# Shaping a minibinder for a BIM1-like protein

The target is the copper acquisition factor BIM1-like domain-containing protein from Dikarya.

Target sequence: MLHSTSATVSPITGLLLAFSIHINLISAAHAGFHVQYPWATRGPNPKIRPEIDQYNPFCGEILNSPTEFSHNFRTFLSFSGHPGDLITALYTRQRVPKQRKDFPHIILQEIPIQPSGQLCVNVTLQPFEPHIGDMGVMYFEARDPRTGVVVEYHCTDVKLVDERDALPEDHPAMCAAQNETLIPMPDEWL

Starting binder sequence: MREYLRRRIEYAEGFGPEERRRIILFAQRYTVQRLVYDAIKRGIKPTPRIRQLTREIERLLDAGTDPERIARLLDELEEAIAAQ

Here is the predicted structure of the unmutated complex.
């Protein structure tokens, strides 16, 4: 490699600029994808505890207090992220999964985040024969459709409960027909 | 409901100001819906004050602004519902 440099002493300045740019880009990448429901309990958090929640595709080995989630139908998943990114959601009854094959249950496969930056999808765990009290993990990933690369992931420790305990019986707690936002409040309450 | 929102605020501390705000605002939108639909399940009908509170909360949420004011309005809403 050529070692000669111009008299401008650009190497030191360039290193500092590259370092600043690199740090900002990493923060921006992690800022792009979030699980809004059921709220993530594991995954990367580079702004507070990067060394504890290492970037591990299946969310590490630390057990967290679970989010209660309906064992039955009439529930939903909600995300924010970059429009067009493809969301996959997996489920396992294992509490410390280590690889993709540990997640036998596919809740969503490659569903795009809408132009608003939101994705809200009505789902059910019924095909997986769920039981009240089941403990497990949901894994959520966002994939860039242009590159095929998983840009970010999160996991949620879940405990399956009766849907009345997770969501009010009469609340649809559901996504609008276009799979973008929560169903709006009733007009009589506005 | 306070426990859920507290957990989301703590989670949001790991992110920059704009992303933190987005995380908190969604948690607040979910919270107001939970309060209202739980009240409907219990047979509570909205009073004029309840409607005023929910309307202002929804306005602020739609504007994407002022999560601290929304938090205070959520407390007032919860109290107004509980008084029924």

Every structure and binding outcome here is predicted by computation, and none has been measured.

## Binder helices 1 and 2 and their connecting loop

The first step mutates Phe26 to Arg in binder helix 2, and the calculation strongly disfavors it. In the parent, meaning the best design so far, the ring rests against target Gln36, Ser78 and Leu182. The mutant cannot be placed reliably on the target, perhaps because a flexible, charged chain is a poor substitute for a flat ring. Phe26 stays.

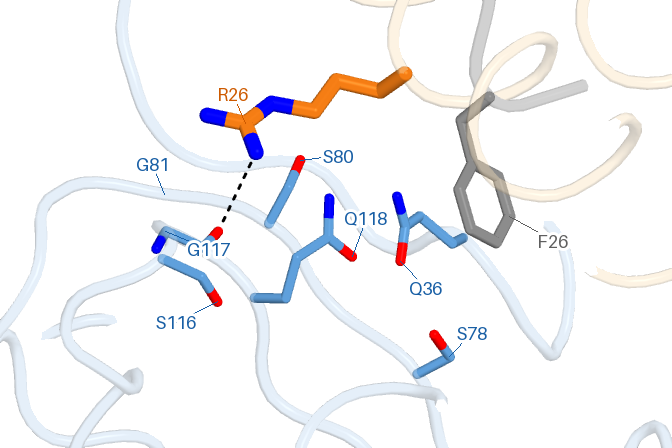
Phe26 to Arg near target Gln36, Ser78 and Gln118, with the old side chain gray, the new one orange and target residues blue. Each close-up shows one of several predicted models, with close polar atoms joined by dashes; the discussion ignores those that don't recur across predictions.

Gly14 to Met, in binder helix 1, is disfavored. The glycine only grazes target Asn45 and Lys47, and no dependable complex emerges with methionine. Those light contacts explain little, though added bulk or lost backbone freedom could matter. The parent is unchanged.

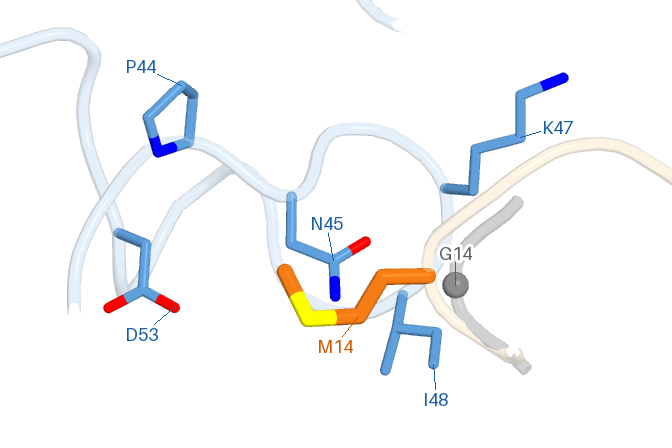
Gly14 to Met, overlaid on the parent's pose, near target Asn45, Lys47 and Ile48.

The calculation also disfavors Tyr4 to Phe, earlier in the same helix. The tyrosine lies against target Trp39, whereas the mutant's placement is uncertain. Only the hydroxyl is removed, which suggests that it matters, although it makes no hydrogen bond to the target in the parent. Tyr4 is retained.

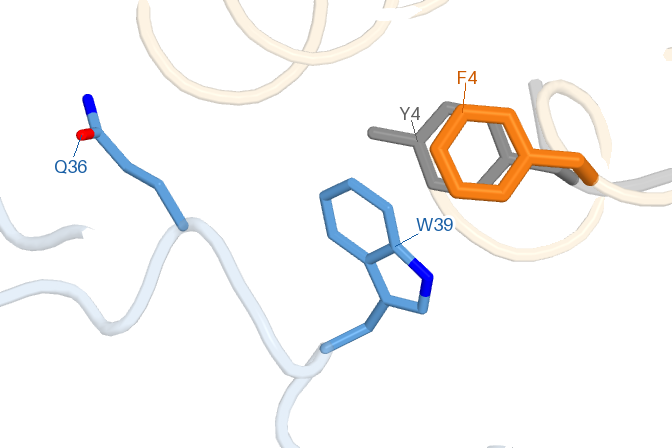
Tyr4 to Phe beside target Gln36 and Trp39.

Phe15 to Tyr, in the binder loop after helix 1, is favored. The ring keeps its contact with target His34 and now also meets target Asn45, forming a hydrogen bond with it. The hydroxyl probably helps by reaching a polar partner without sacrificing the existing packing. This mutant becomes the parent.

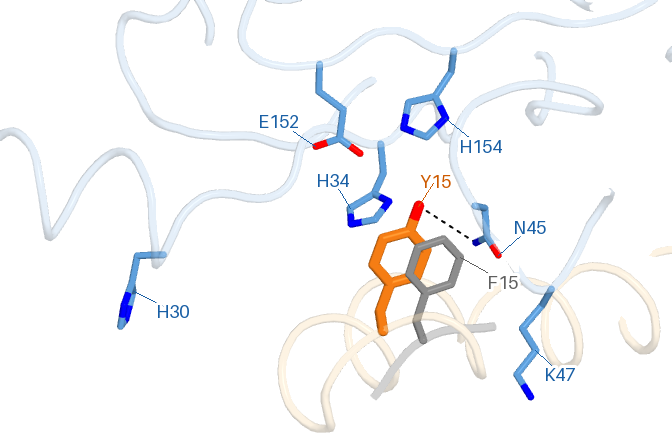
Phe15 to Tyr among target His34, Asn45 and His154.

## Around target Trp189, His34 and Pro186

Mutating Thr54 to Phe in binder helix 3 is strongly disfavored. Threonine hydrogen-bonds to the backbone of target Trp189, and the mutant has no trustworthy binding arrangement. A phenyl ring cannot supply that bond and may be too large to sit so near the target's main chain. Thr54 stays.

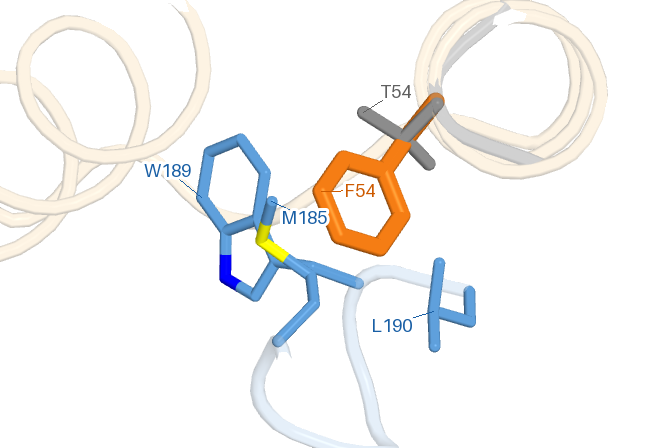
Thr54 to Phe, overlaid on the parent's pose, with target Met185, Trp189 and Leu190.

In binder helix 2, Ile23 to Ser is heavily disfavored. Isoleucine packs against target His34, and serine keeps a contact there while adding a hydrogen bond. However, binder Tyr11 and Glu19 both lose their own hydrogen bonds to that histidine. Farther away, binder Arg55 leaves target Leu190, and binder Lys41 approaches the like charge of target Arg164. The new bond appears to cost more than it brings, and Ile23 is kept.

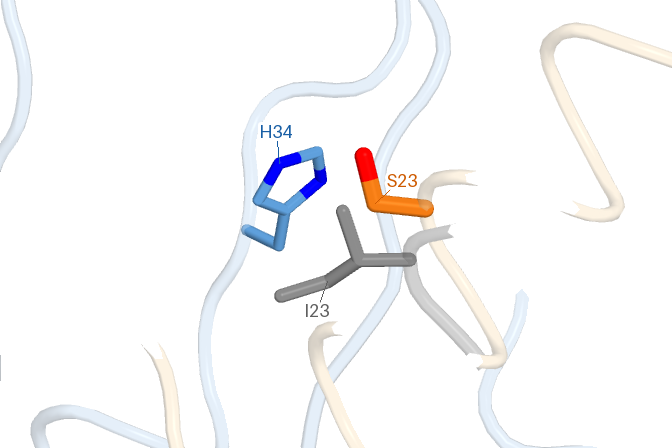
Ile23 to Ser next to target His34.

Tyr37 to Gln, farther along binder helix 2, is strongly disfavored by the calculation. The parent's ring leans on target Pro186, while the glutamine mutant finds no well-defined position. Aromatic faces pack well against proline, and a flexible amide probably cannot do the same job. The mutation is dropped.

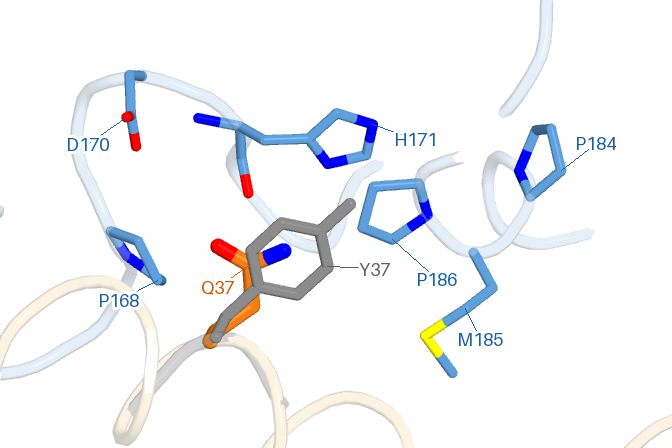
Binder Tyr37 to Gln, overlaid on the parent's pose, near target His171, Pro184 and Pro186.

At the same binder position, Tyr37 to Phe is favored. Phenylalanine holds on to target Pro186 and adds His171 and Ile183, although binder Val36 loses target Pro186 and binder Arg55 loses target Leu190. Read alongside the glutamine result, this suggests that the site prefers a ring and accommodates it better without the hydroxyl. The parent now carries Tyr15 and Phe37.

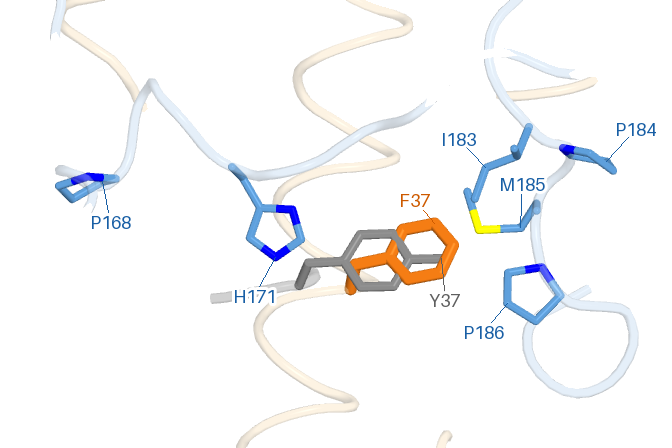
Binder Tyr37 to Phe among target His171, Ile183 and Pro186.

## Binder rings facing the target's strands

The calculation strongly disfavors Tyr11 to Ala in binder helix 1. Tyrosine hydrogen-bonds to target His34 and packs against His34, Asn45 and Ile48, while alanine merely brushes Asn45. Losing both the polar bond and the broad contact surface is the likely cause. Tyr11 remains.

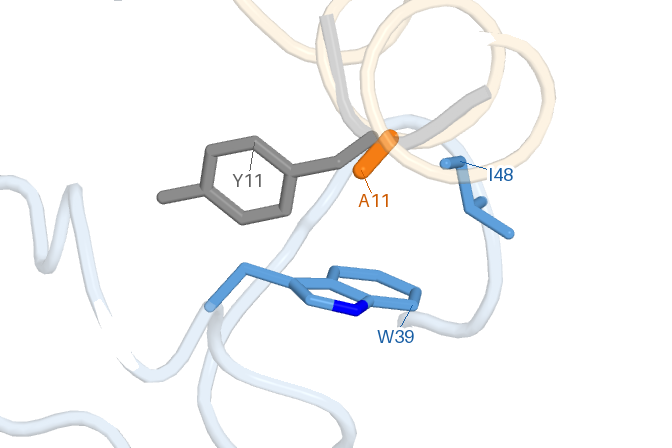
Tyr11 to Ala, with the parent overlaid on the new pose, near target Trp39 and Ile48.

Tyr30 to Arg, in binder helix 2, is disfavored by a wide margin. The ring sits against target Phe76 and Ala173. Arginine instead touches target Pro172 and hydrogen-bonds to Ser78 and the Ala173 backbone. The whole binder shifts, separating its Tyr4, Tyr11 and Phe26 from target Trp39, Asn45 and Leu182, respectively. The new bonds seem unable to repay that lost packing, so Tyr30 stays.

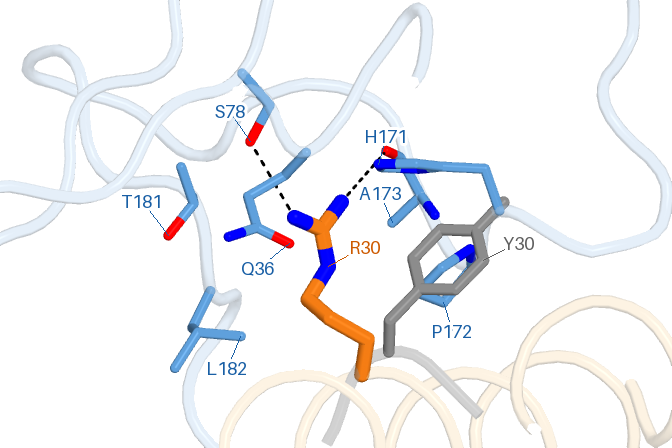
Tyr30 to Arg with target Ser78, Pro172 and Ala173.

Another step in this helix, Phe26 to His, is strongly disfavored. Histidine trades the packing against target Gln36, Ser78 and Leu182 for contact and a hydrogen bond with target Ser80, and binder Tyr30 loses target Phe76. Both polar replacements at position 26 fare badly, which points to a need for a nonpolar surface. The parent keeps phenylalanine.

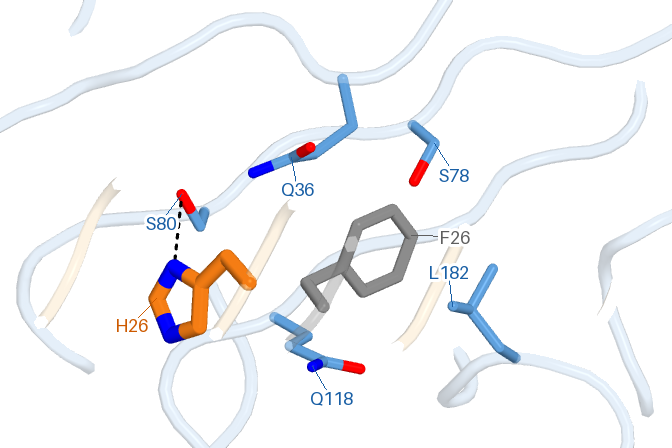
Phe26 to His near target Gln36, Ser78, Ser80 and Leu182.

Back in the binder loop, the calculation heavily disfavors Tyr15 to Asn. Tyrosine lies against target His34 and Asn45, and with asparagine the complex is no longer reliably predicted. Polarity alone seems insufficient: the earlier gain probably depends on a ring that both packs and holds its hydroxyl out toward the target. Tyr15 is kept.

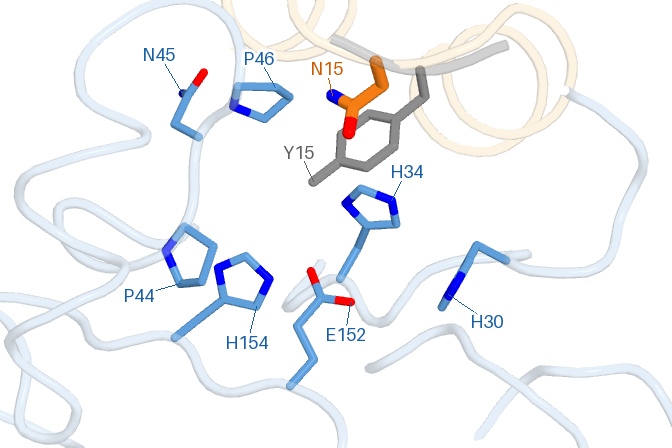
Tyr15 to Asn near target His34, Asn45 and Pro46.

## Along the target's C-terminal region

Arg34 to Lys, in binder helix 2, is strongly disfavored. Arginine only skims target Leu167 and His171. Lysine packs against His171, but binder Tyr30 loses its contact with target Phe76. That loss may contribute, though the contacts do not fully explain so large an effect from a mutation that preserves charge. Arg34 stays.

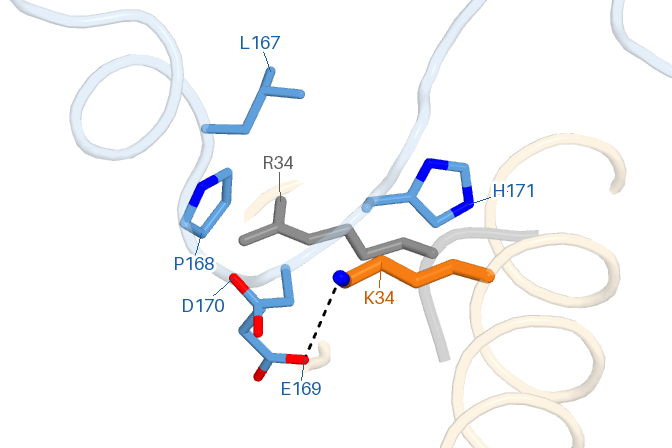
Arg34 to Lys beside target Leu167, Glu169 and His171.

The calculation is essentially indifferent to Ile44 to Leu, in the binder loop after helix 2. Either side chain makes only glancing contact with target Trp189. Elsewhere, binder Tyr15 gains target Pro46, while binder Glu19 stops packing against target His34. Similar side chains at the edge of an interface can plausibly stand in for each other, and the parent retains Ile44.

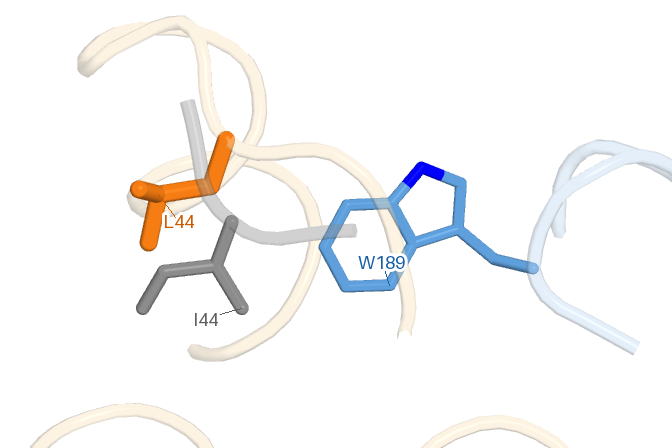
Ile44 to Leu near target Trp189.

Gln33 to Leu, in binder helix 2, is strongly favored. Glutamine touches target Leu182 and hydrogen-bonds to the backbone of Ile183. Leucine gives up that bond and settles among target Met174, Leu182 and Met185, nonpolar neighbors that likely suit it better than they suit an amide. Other contacts appear too: binder Tyr4 meets target Tyr37, binder Arg34 hydrogen-bonds to the backbone of target Ala166, and binder Val36 regains target Pro186. The mutation is carried forward.

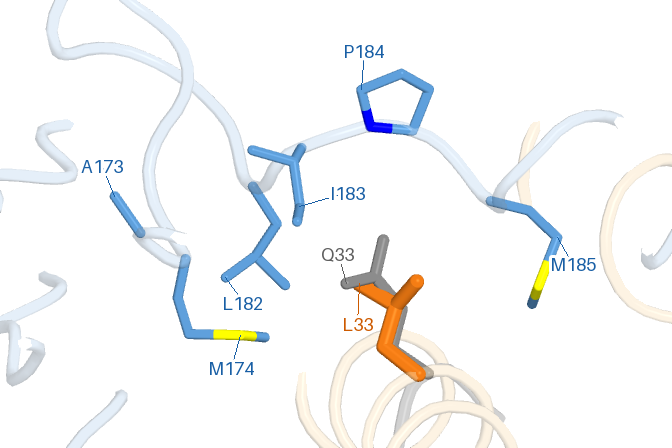
Gln33 to Leu among target Met174, Leu182 and Met185.

## The whole interface

The best design overall combines Phe15 to Tyr, Tyr37 to Phe and Gln33 to Leu. The calculation strongly favors it over the starting binder and predicts its interface with confidence.

Final binder sequence: MREYLRRRIEYAEGYGPEERRRIILFAQRYTVLRLVFDAIKRGIKPTPRIRQLTREIERLLDAGTDPERIARLLDELEEAIAAQ

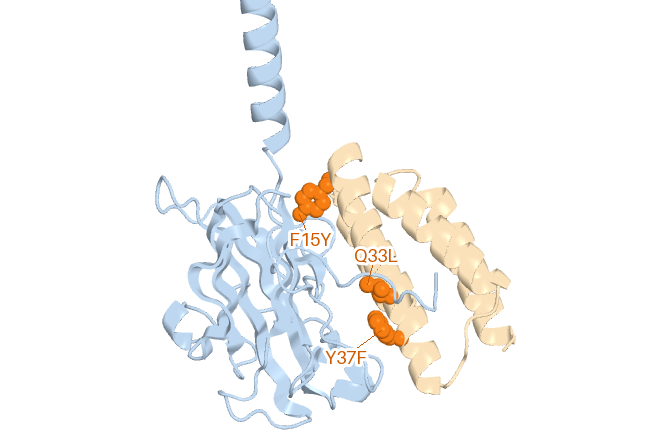
The final complex, with the target pale blue, the binder pale orange and side chains that differ from the start as orange spheres.

Around target His34 and Asn45, the predictions favor rings that both pack and hydrogen-bond, as binder Tyr11 and Tyr15 do, supported by nonpolar Ile23 and hydrogen-bonding Glu19. They also favor tyrosine at binder position 4 against target Trp39, phenylalanine at 26 against target Gln36, Ser78 and Leu182, and tyrosine at 30 against target Phe76.

Along the target's C-terminal region, the predicted preference is mostly nonpolar: binder Leu33 among the target's methionines, and binder Phe37 against target His171, Ile183 and Pro186. Binder Val36, Ala39, Ile40, Ile50 and Ile81 surround target Trp189, although no step tests them. Binder Arg34 and Thr54 add hydrogen bonds to the target's backbone, and each is favored over the one replacement tried.

The predictions argue against removing the binder's interface rings, adding bulk at its positions 14 or 54, and trading established packing for a new hydrogen bond. They favor mutations that keep a side chain's packing partners and extend its reach to neighboring residues.